The target is small ribosomal subunit protein bS20.

Target sequence: MPAMPHSRNAKKRLRQNLKRRLRNRSVKHAIKTQIKKALAAYKTGNLELLRREVRLAFKKLDRAACKRIVHPNYAARKKSQLSAMLAKLEKSQPASSPA

Starting binder sequence: SGFREIMRELYEAAREDMETMVRVGERRLSEMSEDDPMYEIHKVIIELGKAYMGDEEFLRKMLKLLQEMIDVPEGENEFYRRAALVMRFINELD

This is the structural model for those sequences.
Amino acid sequence: MPAMPHSRNAKKRLRQNLKRRLRNRSVKHAIKTQIKKALAAYKTGNLELLRREVRLAFKKLDRAACKRIVHPNYAARKKSQLSAMLAKLEKSQPASSPA
Amino acid sequence: SGFREIMRELYEAAREDMETMVRVGERRLSEMSEDDPMYEIHKVIIELGKAYMGDEEFLRKMLKLLQEMIDVPEGENEFYRRAALVMRFINELD
Repeated sequence: MPAMPHSRNAKKRLRQNLKRRLRNRSVKHAIKTQIKKALAAYKTGNLELLRREVRLAFKKLDRAACKRIVHPNYAARKKSQLSAMLAKLEKSQPASSPA
Repeated sequence: SGFREIMRELYEAAREDMETMVRVGERRLSEMSEDDPMYEIHKVIIELGKAYMGDEEFLRKMLKLLQEMIDVPEGENEFYRRAALVMRFINELD
């Protein structure tokens, strides 16, 4: 029969792996929540709120992609979708920030 | 409320023994979508139960965790509260 690794070391590695998986899931959940907040701001037509929620979403997406919790292509696609949403609302309202 | 009922079922199963909790937990996990925010929390609990099978002190700690999971209020922060409970539980293991 193959030699069993030390169960204490195997359990420690398991615990560390489980914590990492939970942290990663929490980051992904926070991204989804932030995107939902941006969508809600868009649907209510609140341009100032939408700008804030999109900025916060960009921050979370960039950090998660930097840590490889999400694929960089996923973050880029979501940022593009959020930018398009913001541009639509900006076009539907008077000039919001004239120079 | 659906996940709270799962935690109640695990608690009652764990009162019998860890093997029963794992068996019930695997059945309920197979009924959950992997897209459910609580899926990873549920799966982690079952994996811990398997790794610590036969450990009576662990079983007592698991019963306490399950009660805390049942007591989490429903709402926007439900996922974060449940994840934090499991993280703390893991940190408190030797």

All structures and binding effects described here are predicted by computation, and none has been measured experimentally.

## Mutant 1: V44L and A51Q

Both mutations sit in binder helix 3, where V44 rests against target L18 and L22, and A51 grazes target K11 and L14. The result is a large predicted loss, so the starting design remains the parent. The mutant cannot be placed on the target with confidence. Both side chains grow, and either might crowd the target helix.

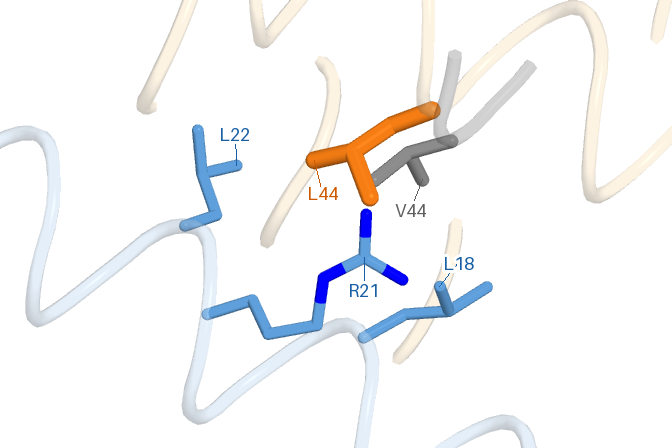
V44L is shown with the old side chain in gray, the new one in orange, and target L18, R21 and L22 in blue. Each close-up shows one of several predicted models, with close polar atoms joined by dashes; the discussion ignores those that don't recur across predictions.

## Mutant 2: V44Y and L48F

Aromatic rings replace two helix 3 residues that share target L18, with V44 also reaching target L22. Computed binding goes down, and neither mutation is kept. No reliable binding mode emerges, but the rings may be too bulky to fit between the helices as the aliphatic side chains do.

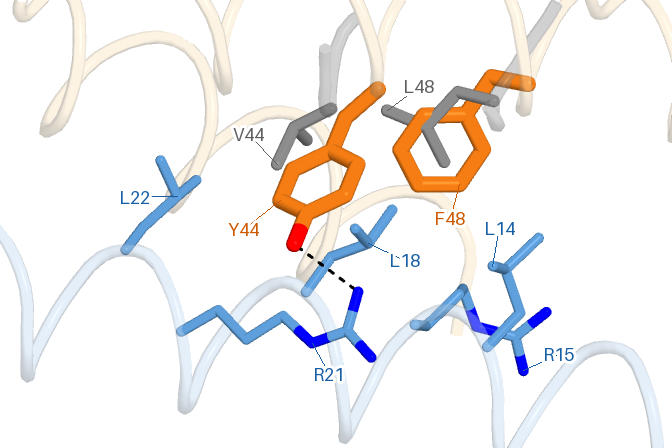
V44Y and L48F appear with target L14, R15, L18, R21 and L22.

## Mutant 3: E40K and I90Q

Binder E40, in helix 3, lies against target R21 and R25 and forms a salt bridge with R21. I90, in helix 5, leans on target R15 and K19. Predicted affinity decreases sharply, and the parent stands. The mutant's placement is uncertain. A lysine facing two arginines is plausibly repelled, and glutamine may cover the target's long aliphatic stems less well than isoleucine, though the effects cannot be separated.

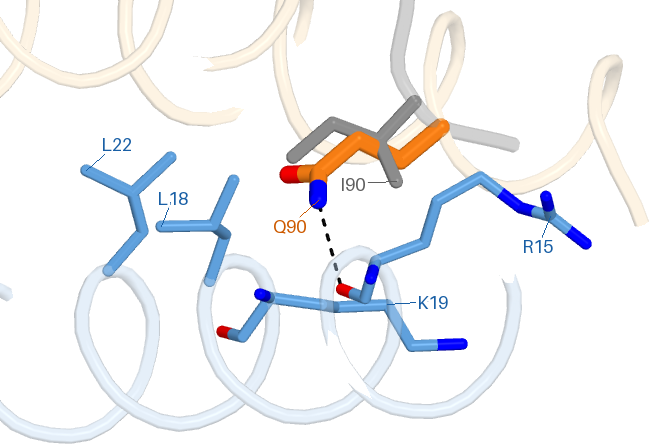
I90Q is drawn beside target R15, L18, K19 and L22.

## Mutant 4: Y52V and Y80T

Two binder tyrosines at opposite ends of the interface become short, branched residues. Y52, in helix 3, contacts target K11 and hydrogen bonds to R15. Y80, in helix 5, covers target H29 and A30 and hydrogen bonds to the A30 backbone. The pair is predicted to be damaging and is dropped. There is no dependable complex to inspect, but neither replacement is likely to reach the tyrosine's partners.

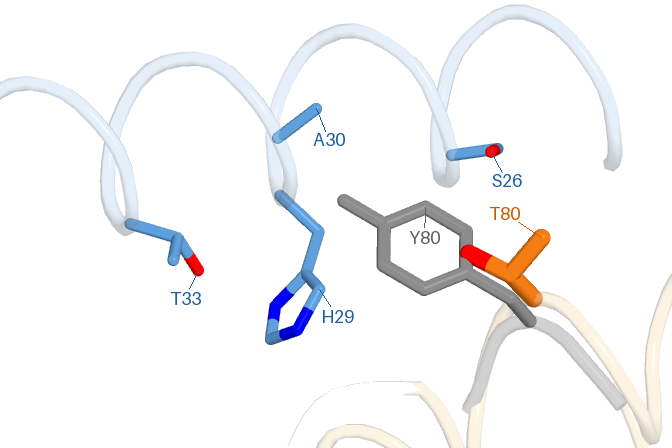
Y80T is shown near target S26, H29, A30 and T33.

## Mutant 5: E47K and E76D

In helix 3, binder E47 touches target L18 and pairs with R21, while the loop residue E76 has no lasting target contact. Computed binding goes down steeply, leaving the parent in place. The mutant finds no well-defined position. Reversing the charge beside target R21 is the likelier cause, although E76D is not tested separately.

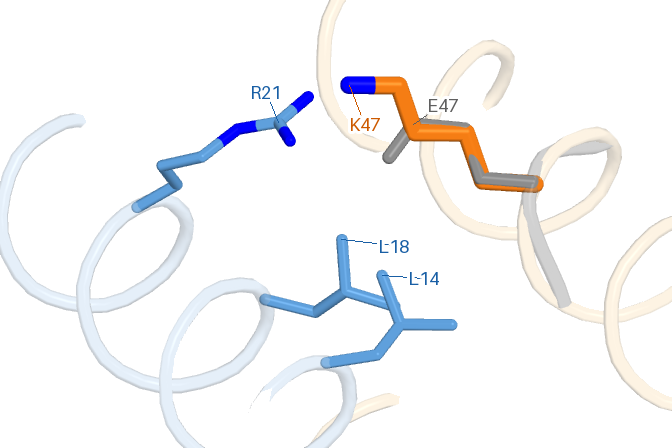
E47K is overlaid on the parent's pose, with target L14, L18 and R21.

## Mutant 6: L48Y and L93I

Binder L48 meets target L18 from helix 3, and L93 meets target R15 from the end of helix 5. Changing them brings a large predicted loss, so both leucines stay. The new contacts cannot be read reliably. A ring at position 48 may again be too large, and the branching of isoleucine could also disturb helix 5.

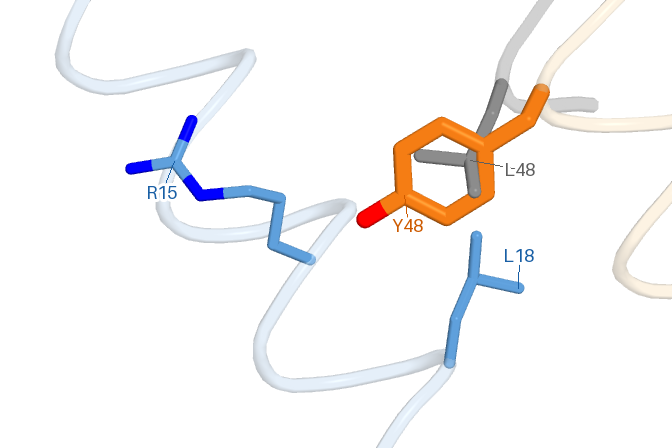
L48Y appears next to target R15 and L18.

## Mutant 7: S33D

S33 lies in the binder loop before helix 3 and makes no persistent contact with the target. With aspartate here, predicted affinity increases, and this mutant becomes the parent. D33 has no steady partner either, so direct contacts do not explain the gain. Longer-range attraction to this very basic target, or a better-ordered loop, might contribute.

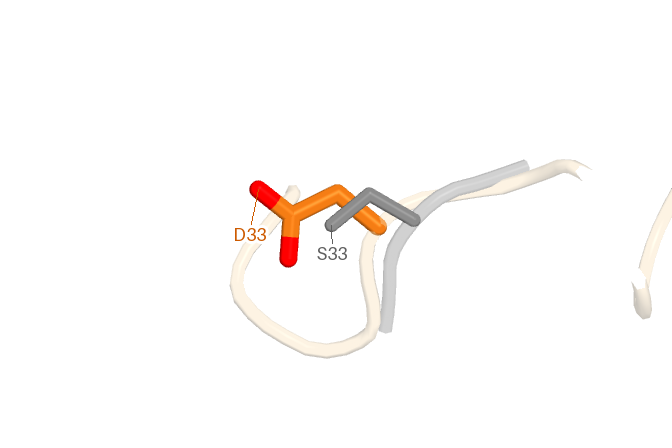
S33D is shown with no target residue close enough to draw.

## Mutant 8: E12K and A83V

Binder E12, in helix 1, does not engage the target, while A83, in helix 5, just brushes target L22. The combination is predicted to be advantageous, and both mutations join S33D in the parent. K12 remains without a partner, and V83 lightly touches target S26 as well as L22. Valine may fill a little spare room at the interface, but the benefit could come from either mutation.

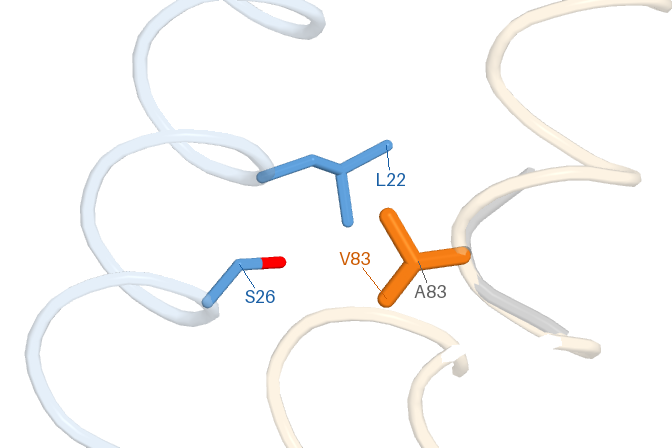
A83V is drawn with target L22 and S26.

## Mutant 9: E47A and Y52F

These helix 3 mutations remove two polar groups from the binder: the E47 carboxylate that pairs with target R21, and the Y52 hydroxyl that bonds to target R15. The modelled interface deteriorates badly, and the parent is retained. A47 still contacts target L18 and F52 still contacts target K11, but both polar links disappear, as does a salt bridge between binder D94 and target R15. Nonpolar contact alone seems insufficient at one or both positions.

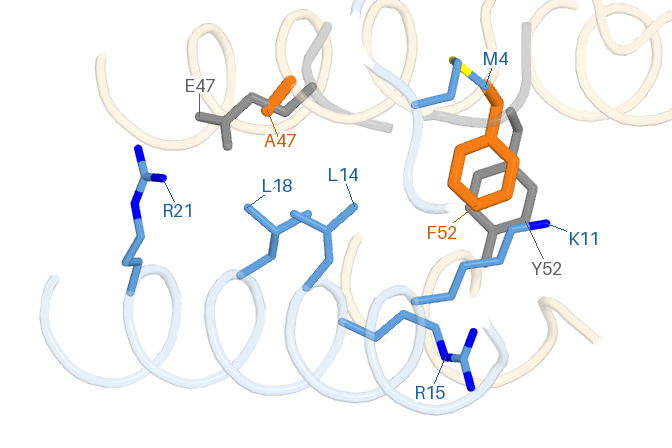
E47A and Y52F appear among target M4, K11, L14, R15, L18 and R21.

## Mutant 10: D36P and A51G

Binder loop residue D36 makes a backbone hydrogen bond with target R25, and A51, in helix 3, lightly contacts target K11 and L14. Predicted affinity decreases greatly, and both mutations are discarded. No trustworthy arrangement of the complex is found. Proline could reshape the loop that holds target R25, while glycine could loosen helix 3.

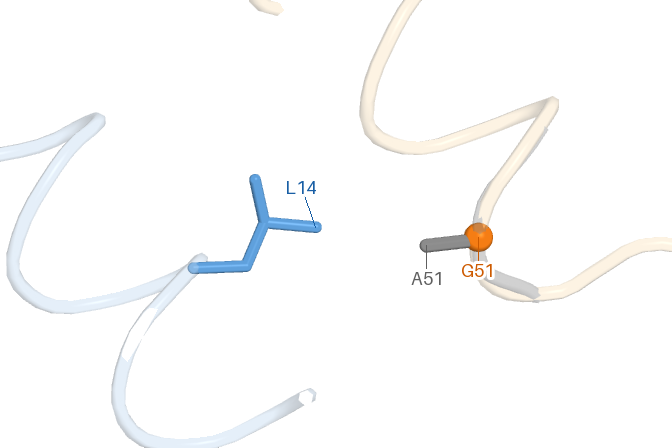
A51G is superimposed on the parent's pose near target L14.

## Mutant 11: E16K and D17S

Binder E16 ends helix 1 and D17 begins the following loop, neither in steady contact with the target. Computed binding goes up, and both mutations pass into the parent. K16 and S17 make no lasting target contacts either, leaving the gain unexplained by the interface. Thinning out an acidic stretch might favor the binder's own fold.

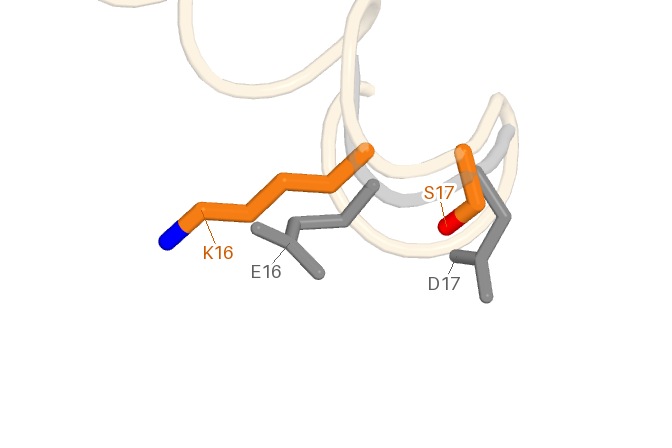
E16K and D17S are shown without target residues, as none lies near enough.

## Mutant 12: Y52H

This single mutation replaces the helix 3 tyrosine that lies along target K11 and hydrogen bonds to R15. It is predicted to be highly damaging, so Y52 stays. H52 only skims target K11, and the bond to R15 is gone. Histidine is aromatic and can hydrogen bond, but it is probably too short here. Along with the valine and phenylalanine mutants, this suggests that the site needs both tyrosine's ring and its far-reaching hydroxyl.

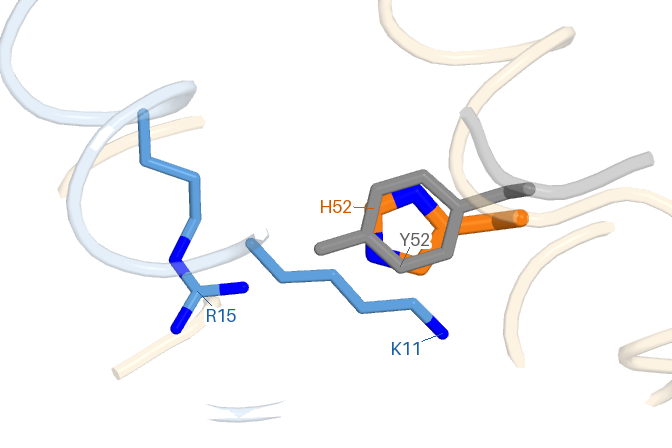
Y52H is drawn beside target K11 and R15.

## Mutant 13: K43R and L93F

In helix 3, binder K43 sits close to the similarly charged target R21, while L93, in helix 5, rests on target R15. The outcome is a predicted loss, and the parent carries on unchanged. R43 still puts positive charge by target R21. F93 keeps the contact with target R15 and adds a backbone hydrogen bond to it, and binder D94 gains a salt bridge with target K19. These additions look favorable, so the contacts do not account for the result.

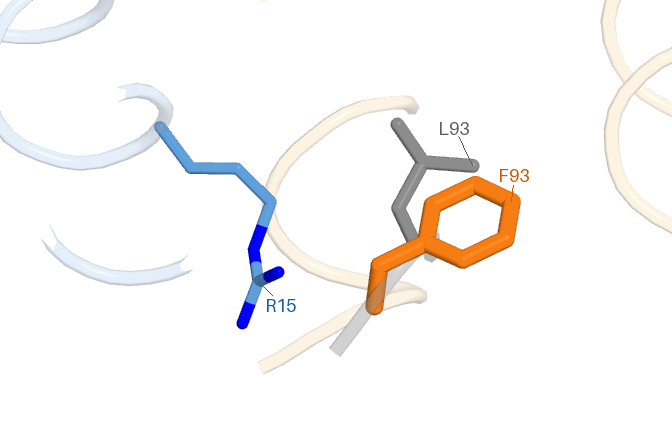
L93F appears with target R15.

## Mutant 14: E40Q and V44I

Two conservative changes fall in helix 3, where binder E40 contacts target R25 and forms a salt bridge with R21, and V44 sits against target L18 and L22. Computed binding goes down markedly, and neither is adopted. The mutant has no convincing docked position. Glutamine, like the earlier lysine, cannot supply the negative charge, and even one extra carbon at position 44 may be too much. Either could be responsible.

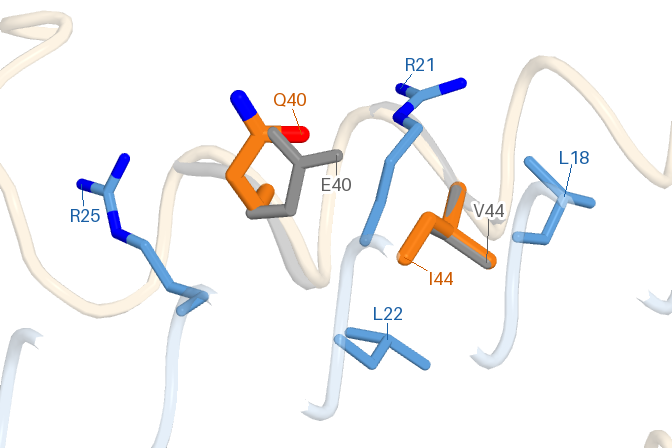
E40Q and V44I are laid onto the parent's pose, with target L18, R21, L22 and R25.

## Mutant 15: N91D

Binder N91, in helix 5, hydrogen bonds to target K19, and aspartate offers nearly the same shape with a negative charge. A large predicted loss follows, and the parent keeps its asparagine. One might expect a salt bridge with the lysine, but the complex is too uncertain to show contacts or explain the loss. Possibly another acid beside binder E92 and D94 destabilizes the end of the helix.

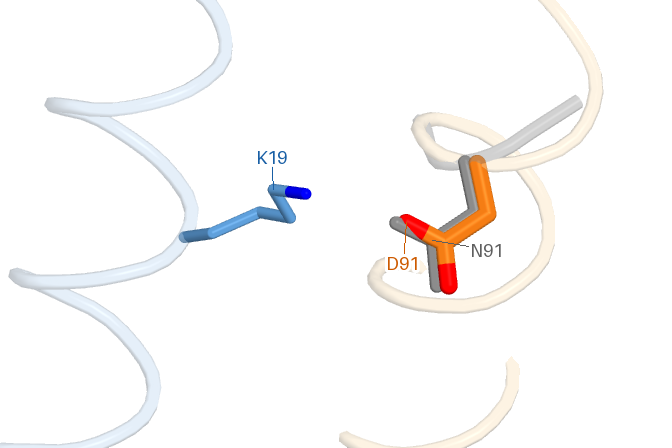
N91D is placed on the parent's pose next to target K19.

## Mutant 16: E34S and L48H

Binder E34 makes a backbone hydrogen bond with target R25 from the loop, and L48 contacts target L18 from helix 3. Predicted affinity decreases substantially, so the pair is set aside. The binding geometry is unresolved. Histidine, like phenylalanine and tyrosine before it, may fit poorly against target L18, though serine could also alter the loop.

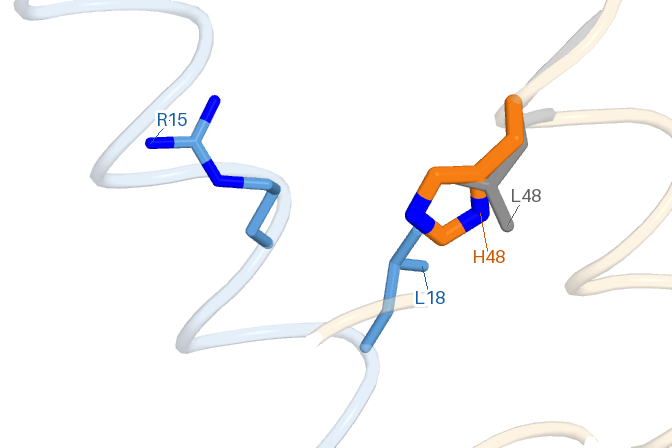
L48H is overlaid on the parent's pose beside target R15 and L18.

## The resulting design

The best design is mutant 11, which carries E12K, E16K, D17S, S33D and A83V. It shows a large predicted gain over the start, and its interface is modelled with confidence.

Final binder sequence: SGFREIMRELYKAARKSMETMVRVGERRLSEMDEDDPMYEIHKVIIELGKAYMGDEEFLRKMLKLLQEMIDVPEGENEFYRRVALVMRFINELD

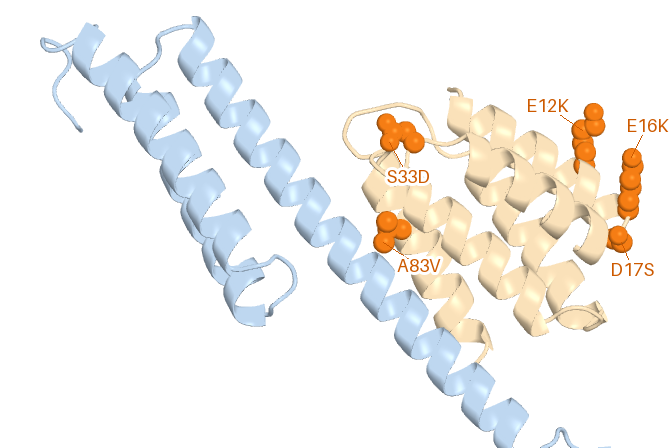
The whole complex is shown with the target in pale blue, the binder in pale orange, and side chains that differ from the start as orange spheres.

## What this target wants

The predictions favor a binder that covers the leucines of this basic target helix and offers polar partners to the surrounding arginines and lysines. At the center, binder V44 and L48 cover target L18, while V44, V86 and M87 surround target L22. Aliphatic side chains of the existing size appear best at 44 and 48. Every larger or aromatic replacement comes with a predicted loss, though always alongside a second mutation.

Around this center, the models favor acids at binder 40 and 47 for target R21, tyrosine at 52 for target K11 and R15, and neutral asparagine at 91 for target K19. Positions 52 and 91 have the most direct support, from single mutations. At one end, binder I90 and L93 lie against target R15, and D94 forms a salt bridge with it. At the other, binder E34 and D36 hold target R25 through backbone hydrogen bonds, while P37 and the aromatic F79 and Y80 gather around target H29.

The predictions argue against removing the acids facing target R21, shortening the tyrosines, crowding the center, or assuming that an added acid or an extra contact must help. The predicted gains all leave the main contacts intact, changing only positions that touch the target lightly or have no steady contact with it.